The target is an EthD domain-containing protein from the leotiomyceta fungi, possibly a single domain of it: MSVYIYVSYPRKEGATFNMDYYLTTHMKIVDTHWRPYGMKSWSVVEFPPNDPSGMHVQAIMLWDSVEAFEKAIAANIPEVMEDLQYYSSEPPVRWYGNVAKTSGEGI

The starting binder is an antibody Fv, with a heavy chain (HC) and a light chain (LC): VH: EVKLVESGGGLVKPGGSLKLSCAASGFTLSDYPMSWVRQTADKRLEWVASIHTNGRTLYSGSVKGRFTISRDIARNILYLQMSSLRSEDTAMYYCARLEDRRTPTAHWGQGTLVTVSS VL: DVVVTQTPLSLPVSLGDQASISCRSSEVHEWLLEFRYREWYLQKPGQSPKLLIYKLSNRAPGVPDRFSGSGSGTDFTLKISRVEAEDLGVYYCFDRFWRSYKFGGGTKLEIK

Predicted structure:
């Protein structure tokens, strides 16, 4: 069953996040290494400064299954996994949910 | 064979500057994350800085803003530029290729001594 | 920042004894543990540190099987099943997580 995986970076005092690097370089690295494991698509959102979630940046990824994502994590791919600490001062938080229904196509 | 050789240590007064070098052989330096680690007279070890394969850098809080890790890929040399030196920066400075996800090994040089004293 | 506490600071032994050295470090969220490296090093007099154990429990190449690493949660341990003269020196644990890379204070393994 397809899943959405959410990887979110908190907005907090003194935290840093290199958005340009993330969008132009890190996500290309992710595309190269994680698509073979079953990542189908992704979007990156930047939250407004006063968003109640307390989050700054979130990657939203559609995967074939949670097991597929877990295999990608277990592969421990250095190009992906080592890169995170260099663009974000804060470790991300992560969650996921099974896709129960989808609407809208081809945008 | 992997070999790391540090140089450039010496005696310097507080507030001074010094640039350390680490000549690498037996591997291409830019293919691995590289680090500087220091050891004080009481034998404590402290990580100083690292440079990622893509050139991005990390610094310990104790040296951030004062030290710069860099490399010359063509010459296979790692550098540590030290500025605003303090007595607590006195240590043996090691160049290291720490264990990473690629290889189950770690390689350290012999170290170069930096003494910061009036 | 990760805080690492290593005990004991000095460990006098007789040759042939078992030895145990412990480190305690900060908790890390379980899915982030793949970003965490816990290692053990031995430094002999006049030498640079040498890797014994990487990723908590794996022996580096050439390290004798009398060395073993283990741990759970915040604690990790190095054991030497039968101490030999070549094992004497200072042992350091090393905990790398995110932008925090911290060594333990060291344990001097010496003849009593």

The site is largely helical. It includes target Y21, T25 and I29, a stretch from target I73 to Y87, and the loop that follows, leading to R94 on a strand. Binder residues carry HC or LC, and numbering runs sequentially along each chain, not by an antibody scheme. All structures and binding outcomes here are computed predictions, not measurements. Each mutant is built on the running best, initially the starting design, and compared with it.

We begin with N to H at HC position 54, in CDR-H2, where the asparagine hydrogen-bonds to target Y21 and D83. In a word, the predicted effect is neutral. The histidine gives up both bonds and rests against target I29, while LC Y37 gains packing on target E82. The new packing may offset the lost bonds. The mutation is not kept.

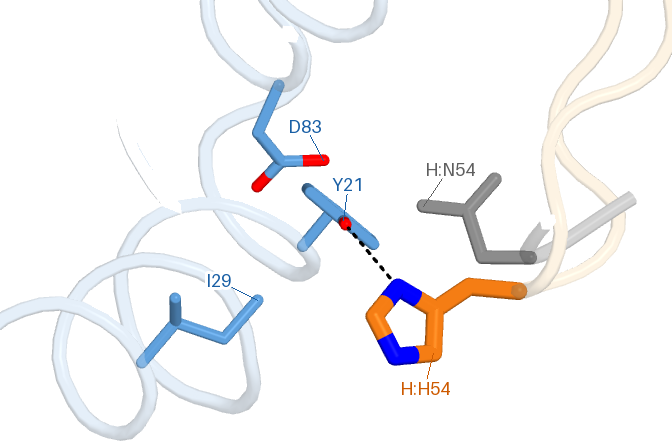
N to H at HC position 54 beside target Y21, I29 and D83, with the old side chain gray, the new one orange and target residues blue. The close-ups each come from a single predicted structure, whose polar contacts are dashed; a bond that most other predictions lack is treated as absent in the text.

Next come two CDR-H3 mutations together, R to S at HC position 101 and R to G at HC position 102. HC R101 hydrogen-bonds to target N76, forms a salt bridge with E82 and packs against P78 and M81, while HC R102 touches target P78. This mutant shows greatly reduced predicted binding. It has no reliable pose, so lost arginine contacts are only a plausible cause, and neither mutation can be blamed alone.

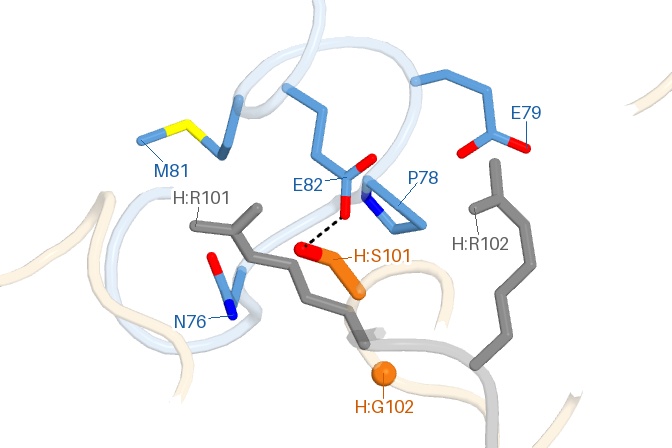
R to S at HC position 101 and R to G at HC position 102, with target N76, P78, E79, M81 and E82.

In CDR-L1, F to Y at LC position 35 adds a hydroxyl to a ring lying against target M81 and L84. Think of it as a downgrade to predicted binding. The complex is too uncertain to show new contacts. The hydroxyl may be awkward to accommodate beside these nonpolar residues, at least with the loop as it stands.

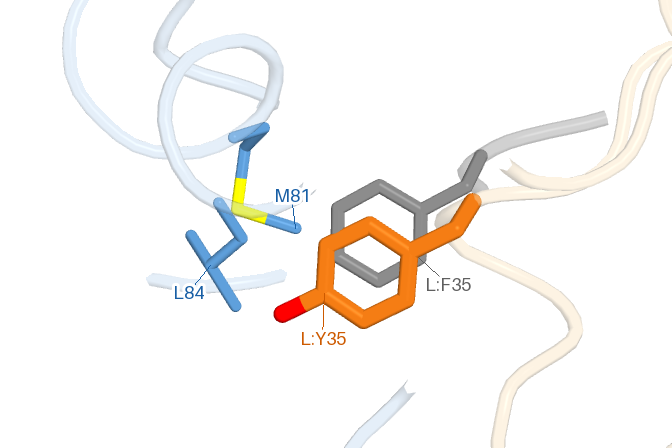
F to Y at LC position 35, with target M81 and L84.

Now take R to K at LC position 99, in CDR-L3. The arginine hydrogen-bonds to the backbone of target Q85 and S88 and packs against Q85 and S89. Against the running best, this mutant is predicted to lose heavily on binding, and no dependable pose emerges. Lysine keeps the charge, so what matters is probably arginine's flat guanidinium group, which can donate hydrogen bonds in several directions.

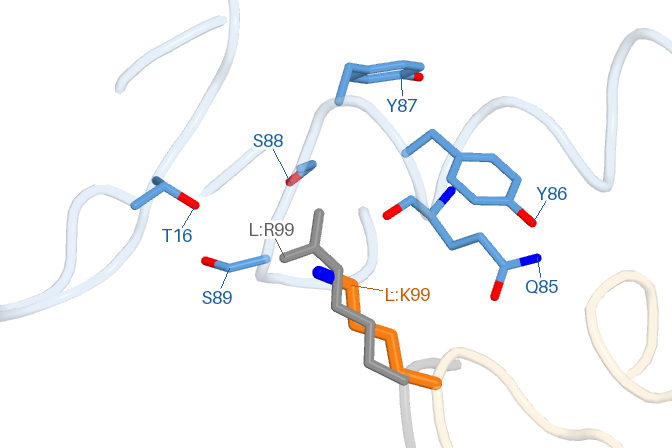
R to K at LC position 99, with target T16 and Q85 through S89.

Another mutant pairs R to H at HC position 56 with R to K at HC position 102. HC R56, in CDR-H2, lies against target Y21 and Y86, and HC R102 against target P78. The prediction, in a word, is worse. The binder's placement is uncertain. Histidine may fall short of the two tyrosines, but the effects of the two mutations cannot be separated.

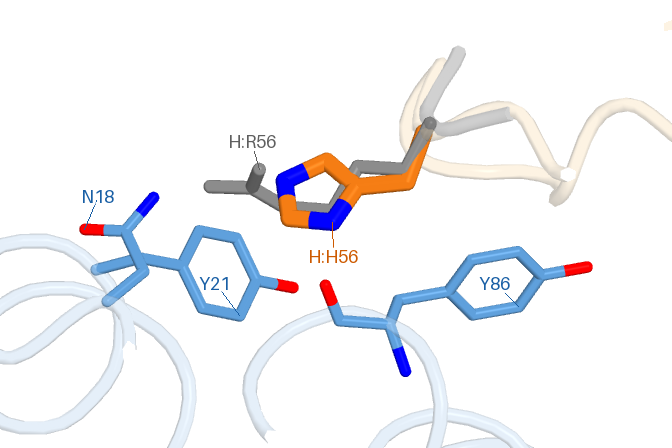
R to H at HC position 56, with target N18, Y21 and Y86.

E to G at LC position 34 removes a CDR-L1 side chain that touches target I73 and M81. The mutant shows sharply reduced binding in the prediction, with no trustworthy pose. Glycine offers little to pack with and adds backbone flexibility, and either could be responsible.

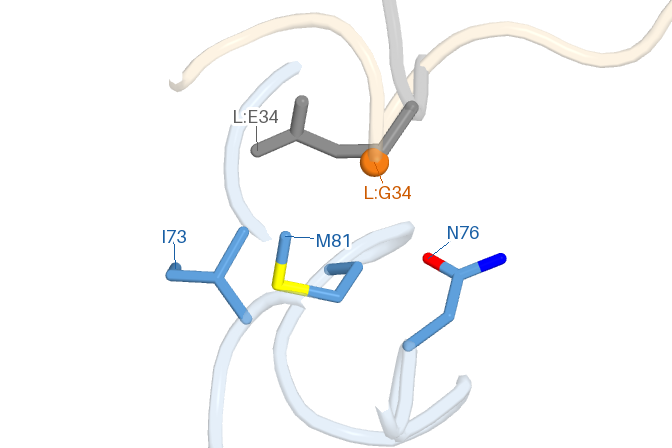
E to G at LC position 34, with target I73, N76 and M81.

Consider R to K at HC position 101 together with R to T at LC position 99. The first arginine engages target N76, P78, M81 and E82, and the second target Q85, S88 and S89. Think of the pair as a major downgrade to modelled binding. No clear pose is found. The result fits a need for arginine at LC position 99, but cannot tell us what the HC lysine does alone.

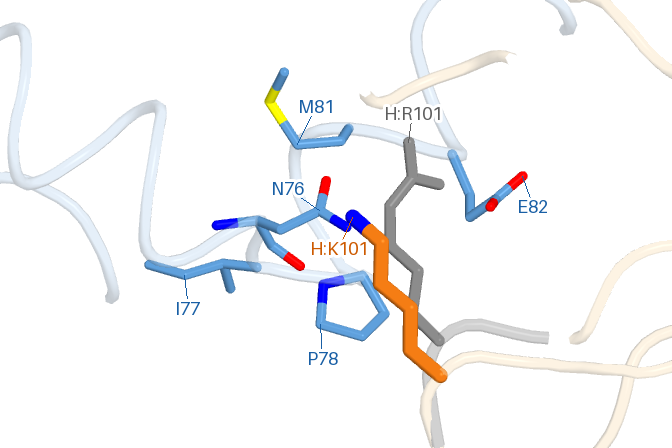
R to K at HC position 101, laid onto the earlier design's pose, with target N76, I77, P78, M81 and E82.

Still working from the starting design, we combine W to V at LC position 31 with F to Y at LC position 35. The tryptophan contacts target P92 and V93, and the phenylalanine target M81 and L84. Against the running best, this mutant is predicted to win on binding, and both mutations are carried forward.

LC V31 makes no lasting target contact, LC Y35 keeps the packing on target M81 and L84, and LC L32 gains contact with target R94. Since the tyrosine alone fares worse, the valine makes the difference in this pairing, perhaps because removing a bulky ring lets CDR-L1 settle differently. Whether valine helps without the tyrosine is untested.

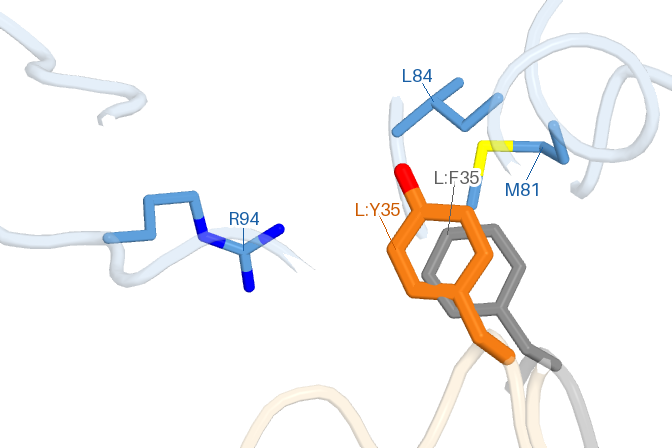
F to Y at LC position 35, with target M81, L84 and R94.

On this new background comes R to G at HC position 101. Here the arginine hydrogen-bonds to target N76 and packs against N76, P78, M81 and E82. Summed up in a word, predicted binding is worse. Glycine only grazes target N76. CDR-H2 picks up contacts with target E82, D83 and the Y86 backbone, but these apparently cannot replace the long side chain.

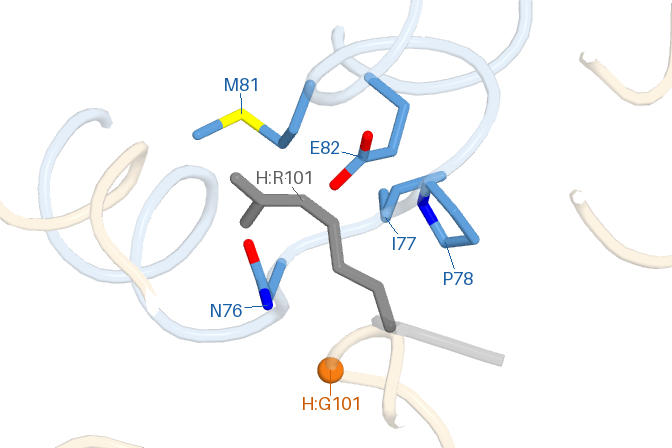
R to G at HC position 101, with target N76, I77, P78, M81 and E82.

R to L at HC position 56 replaces the arginine lying against target Y21 and Y86. This mutant shows much weaker predicted binding and cannot be placed with confidence. A hydrophobic side chain seems insufficient here. The tyrosines may favor arginine's reach and the attraction between a positive charge and an aromatic ring.

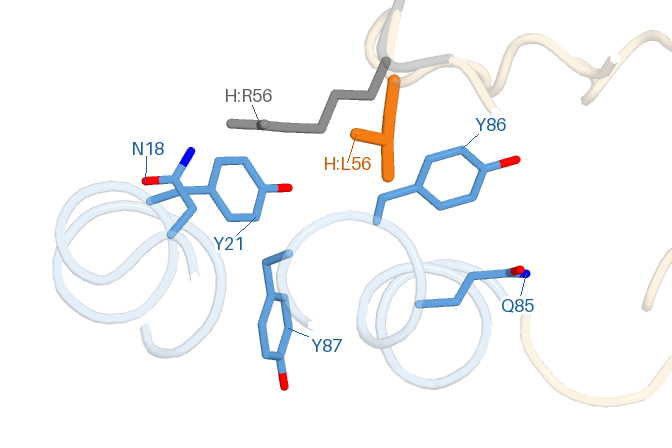
R to L at HC position 56, laid onto the earlier design's pose, with target N18, Y21, Q85, Y86 and Y87.

Nearby in CDR-H2, H to S at HC position 52 changes another residue touching target Y86. Think of it as an upgrade to predicted binding, and it joins the running best. Serine still contacts target Y86, and LC R99 gains a hydrogen bond to that residue's backbone, while LC L32 loses its contact with target R94. The smaller side chain may let the binder sit more snugly around the tyrosine.

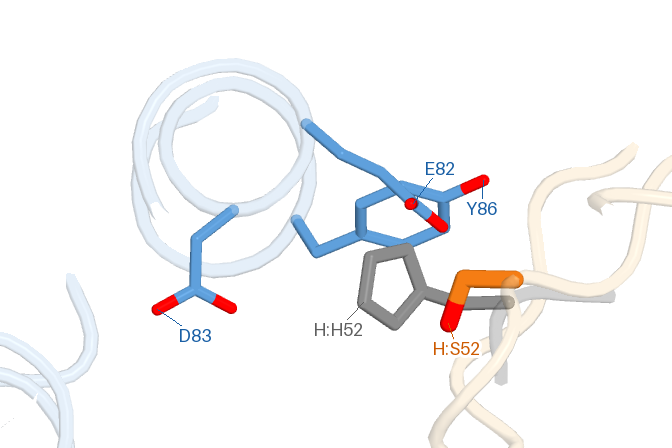
H to S at HC position 52, with target E82, D83 and Y86.

With that serine in place, we revisit N to H at HC position 54, where the asparagine now hydrogen-bonds to target Y21. Against the running best, the expected result is roughly a tie on binding. Histidine packs against target Y21, T25 and I29, but the asparagine's bond goes, as does the bond from LC R99 to the target Y86 backbone. Again packing seems to trade evenly for hydrogen bonding, and asparagine stays.

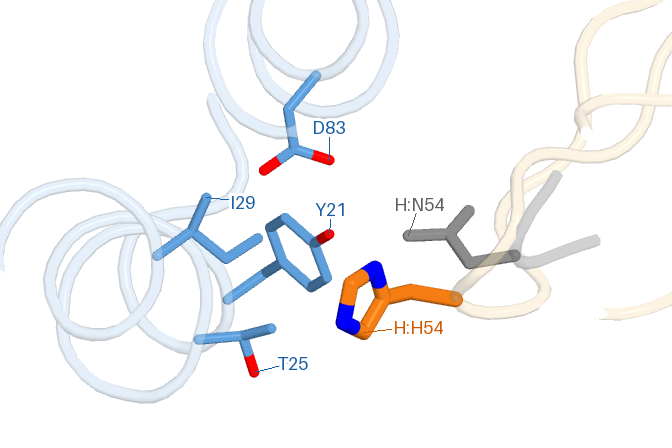
N to H at HC position 54, with target Y21, T25, I29 and D83.

S to V at HC position 52 puts a branched, nonpolar group in place of the serine touching target Y86. In two words, the prediction is far worse. Valine contacts target E82 instead, as does HC T53. HC R56 takes over hydrogen bonding to target Y21 from HC N54, and HC L58 loses target Q85 and Y86. Since the larger histidine is compatible with that leucine packing, branching next to the backbone, more than size, probably displaces the loop.

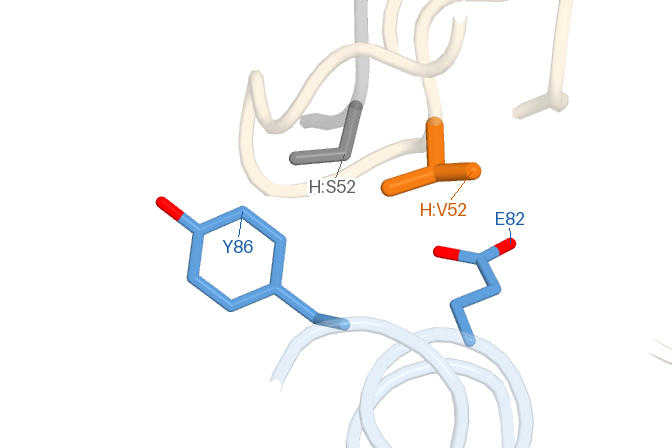
S to V at HC position 52, with target E82 and Y86.

In CDR-L3, F to H at LC position 97 alters a ring that rests on target P91 in the running best. The mutant shows severely reduced computed binding, and its pose is unresolved. Proline packs well against aromatic faces, and the smaller, more polar histidine may be a poor substitute.

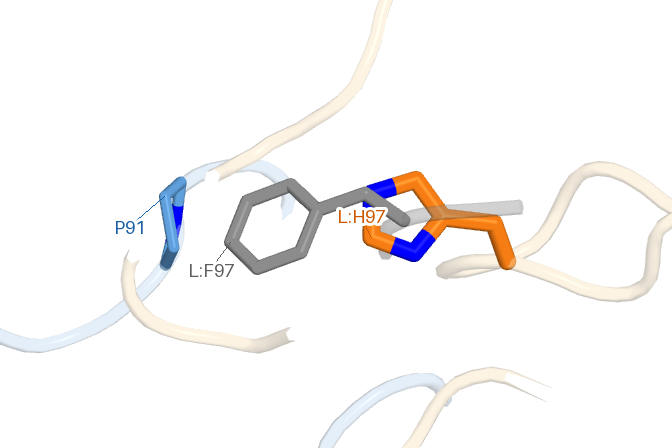
F to H at LC position 97, with target P91.

L to I at HC position 58 moves the branch point of a CDR-H2 side chain lying against target Q85 and Y86. Think of this as an upgrade to modelled binding, and it is kept. Isoleucine touches the same residues. Elsewhere, HC R101 replaces HC R102 in a salt bridge with target E82, LC Y37 gains a hydrogen bond to that glutamate, and LC Y101 packs against target Q85. LC W98 loses its bond to the target S89 backbone. The local contacts do not explain the gain, which may reflect a small shift across the interface.

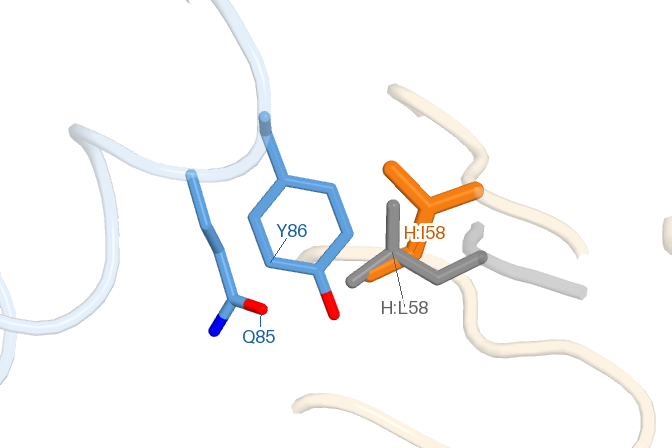
L to I at HC position 58, with target Q85 and Y86.

This mutant is the overall best, carrying HC S52, HC I58, LC V31 and LC Y35. It is predicted to bind far better than the start, with a confidently modelled interface. Its sequence is: VH: EVKLVESGGGLVKPGGSLKLSCAASGFTLSDYPMSWVRQTADKRLEWVASISTNGRTIYSGSVKGRFTISRDIARNILYLQMSSLRSEDTAMYYCARLEDRRTPTAHWGQGTLVTVSS VL: DVVVTQTPLSLPVSLGDQASISCRSSEVHEVLLEYRYREWYLQKPGQSPKLLIYKLSNRAPGVPDRFSGSGSGTDFTLKISRVEAEDLGVYYCFDRFWRSYKFGGGTKLEIK

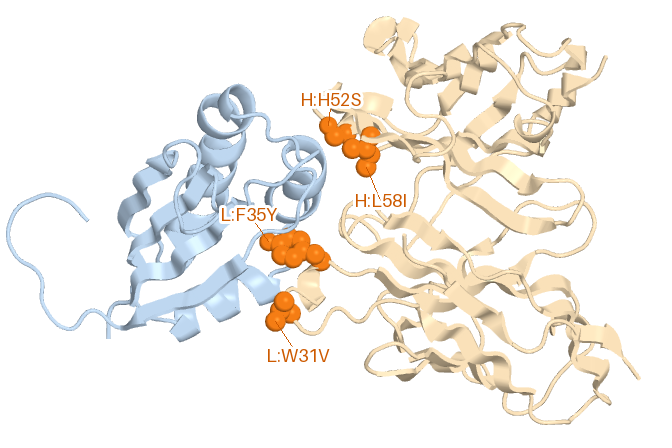
The whole final complex, with the target pale blue, the binder pale orange and side chains that differ from the start as orange spheres.

What does this target want from a binder? The predictions favor arginine at HC position 101 for the patch from target N76 to E82, at HC position 56 for target Y21 and Y86, and at LC position 99 for the backbone around target Q85. They also favor aromatic packing, with LC F97 on target P91 and a ring at LC position 35 on target M81 and L84, alongside the side chain of LC E34. LC W98 makes broad contact too, though no mutant tests it.

Around target Y86, shape appears decisive, with a small serine favored at HC position 52 and isoleucine at HC position 58. HC position 54 accepts asparagine or histidine, and tyrosine at LC position 35 is favored when paired with the smaller valine at LC position 31. The predictions argue against glycine at HC position 101 or LC position 34, valine at HC position 52, leucine at HC position 56, and the seemingly mild swaps to lysine at LC position 99 or histidine at LC position 97.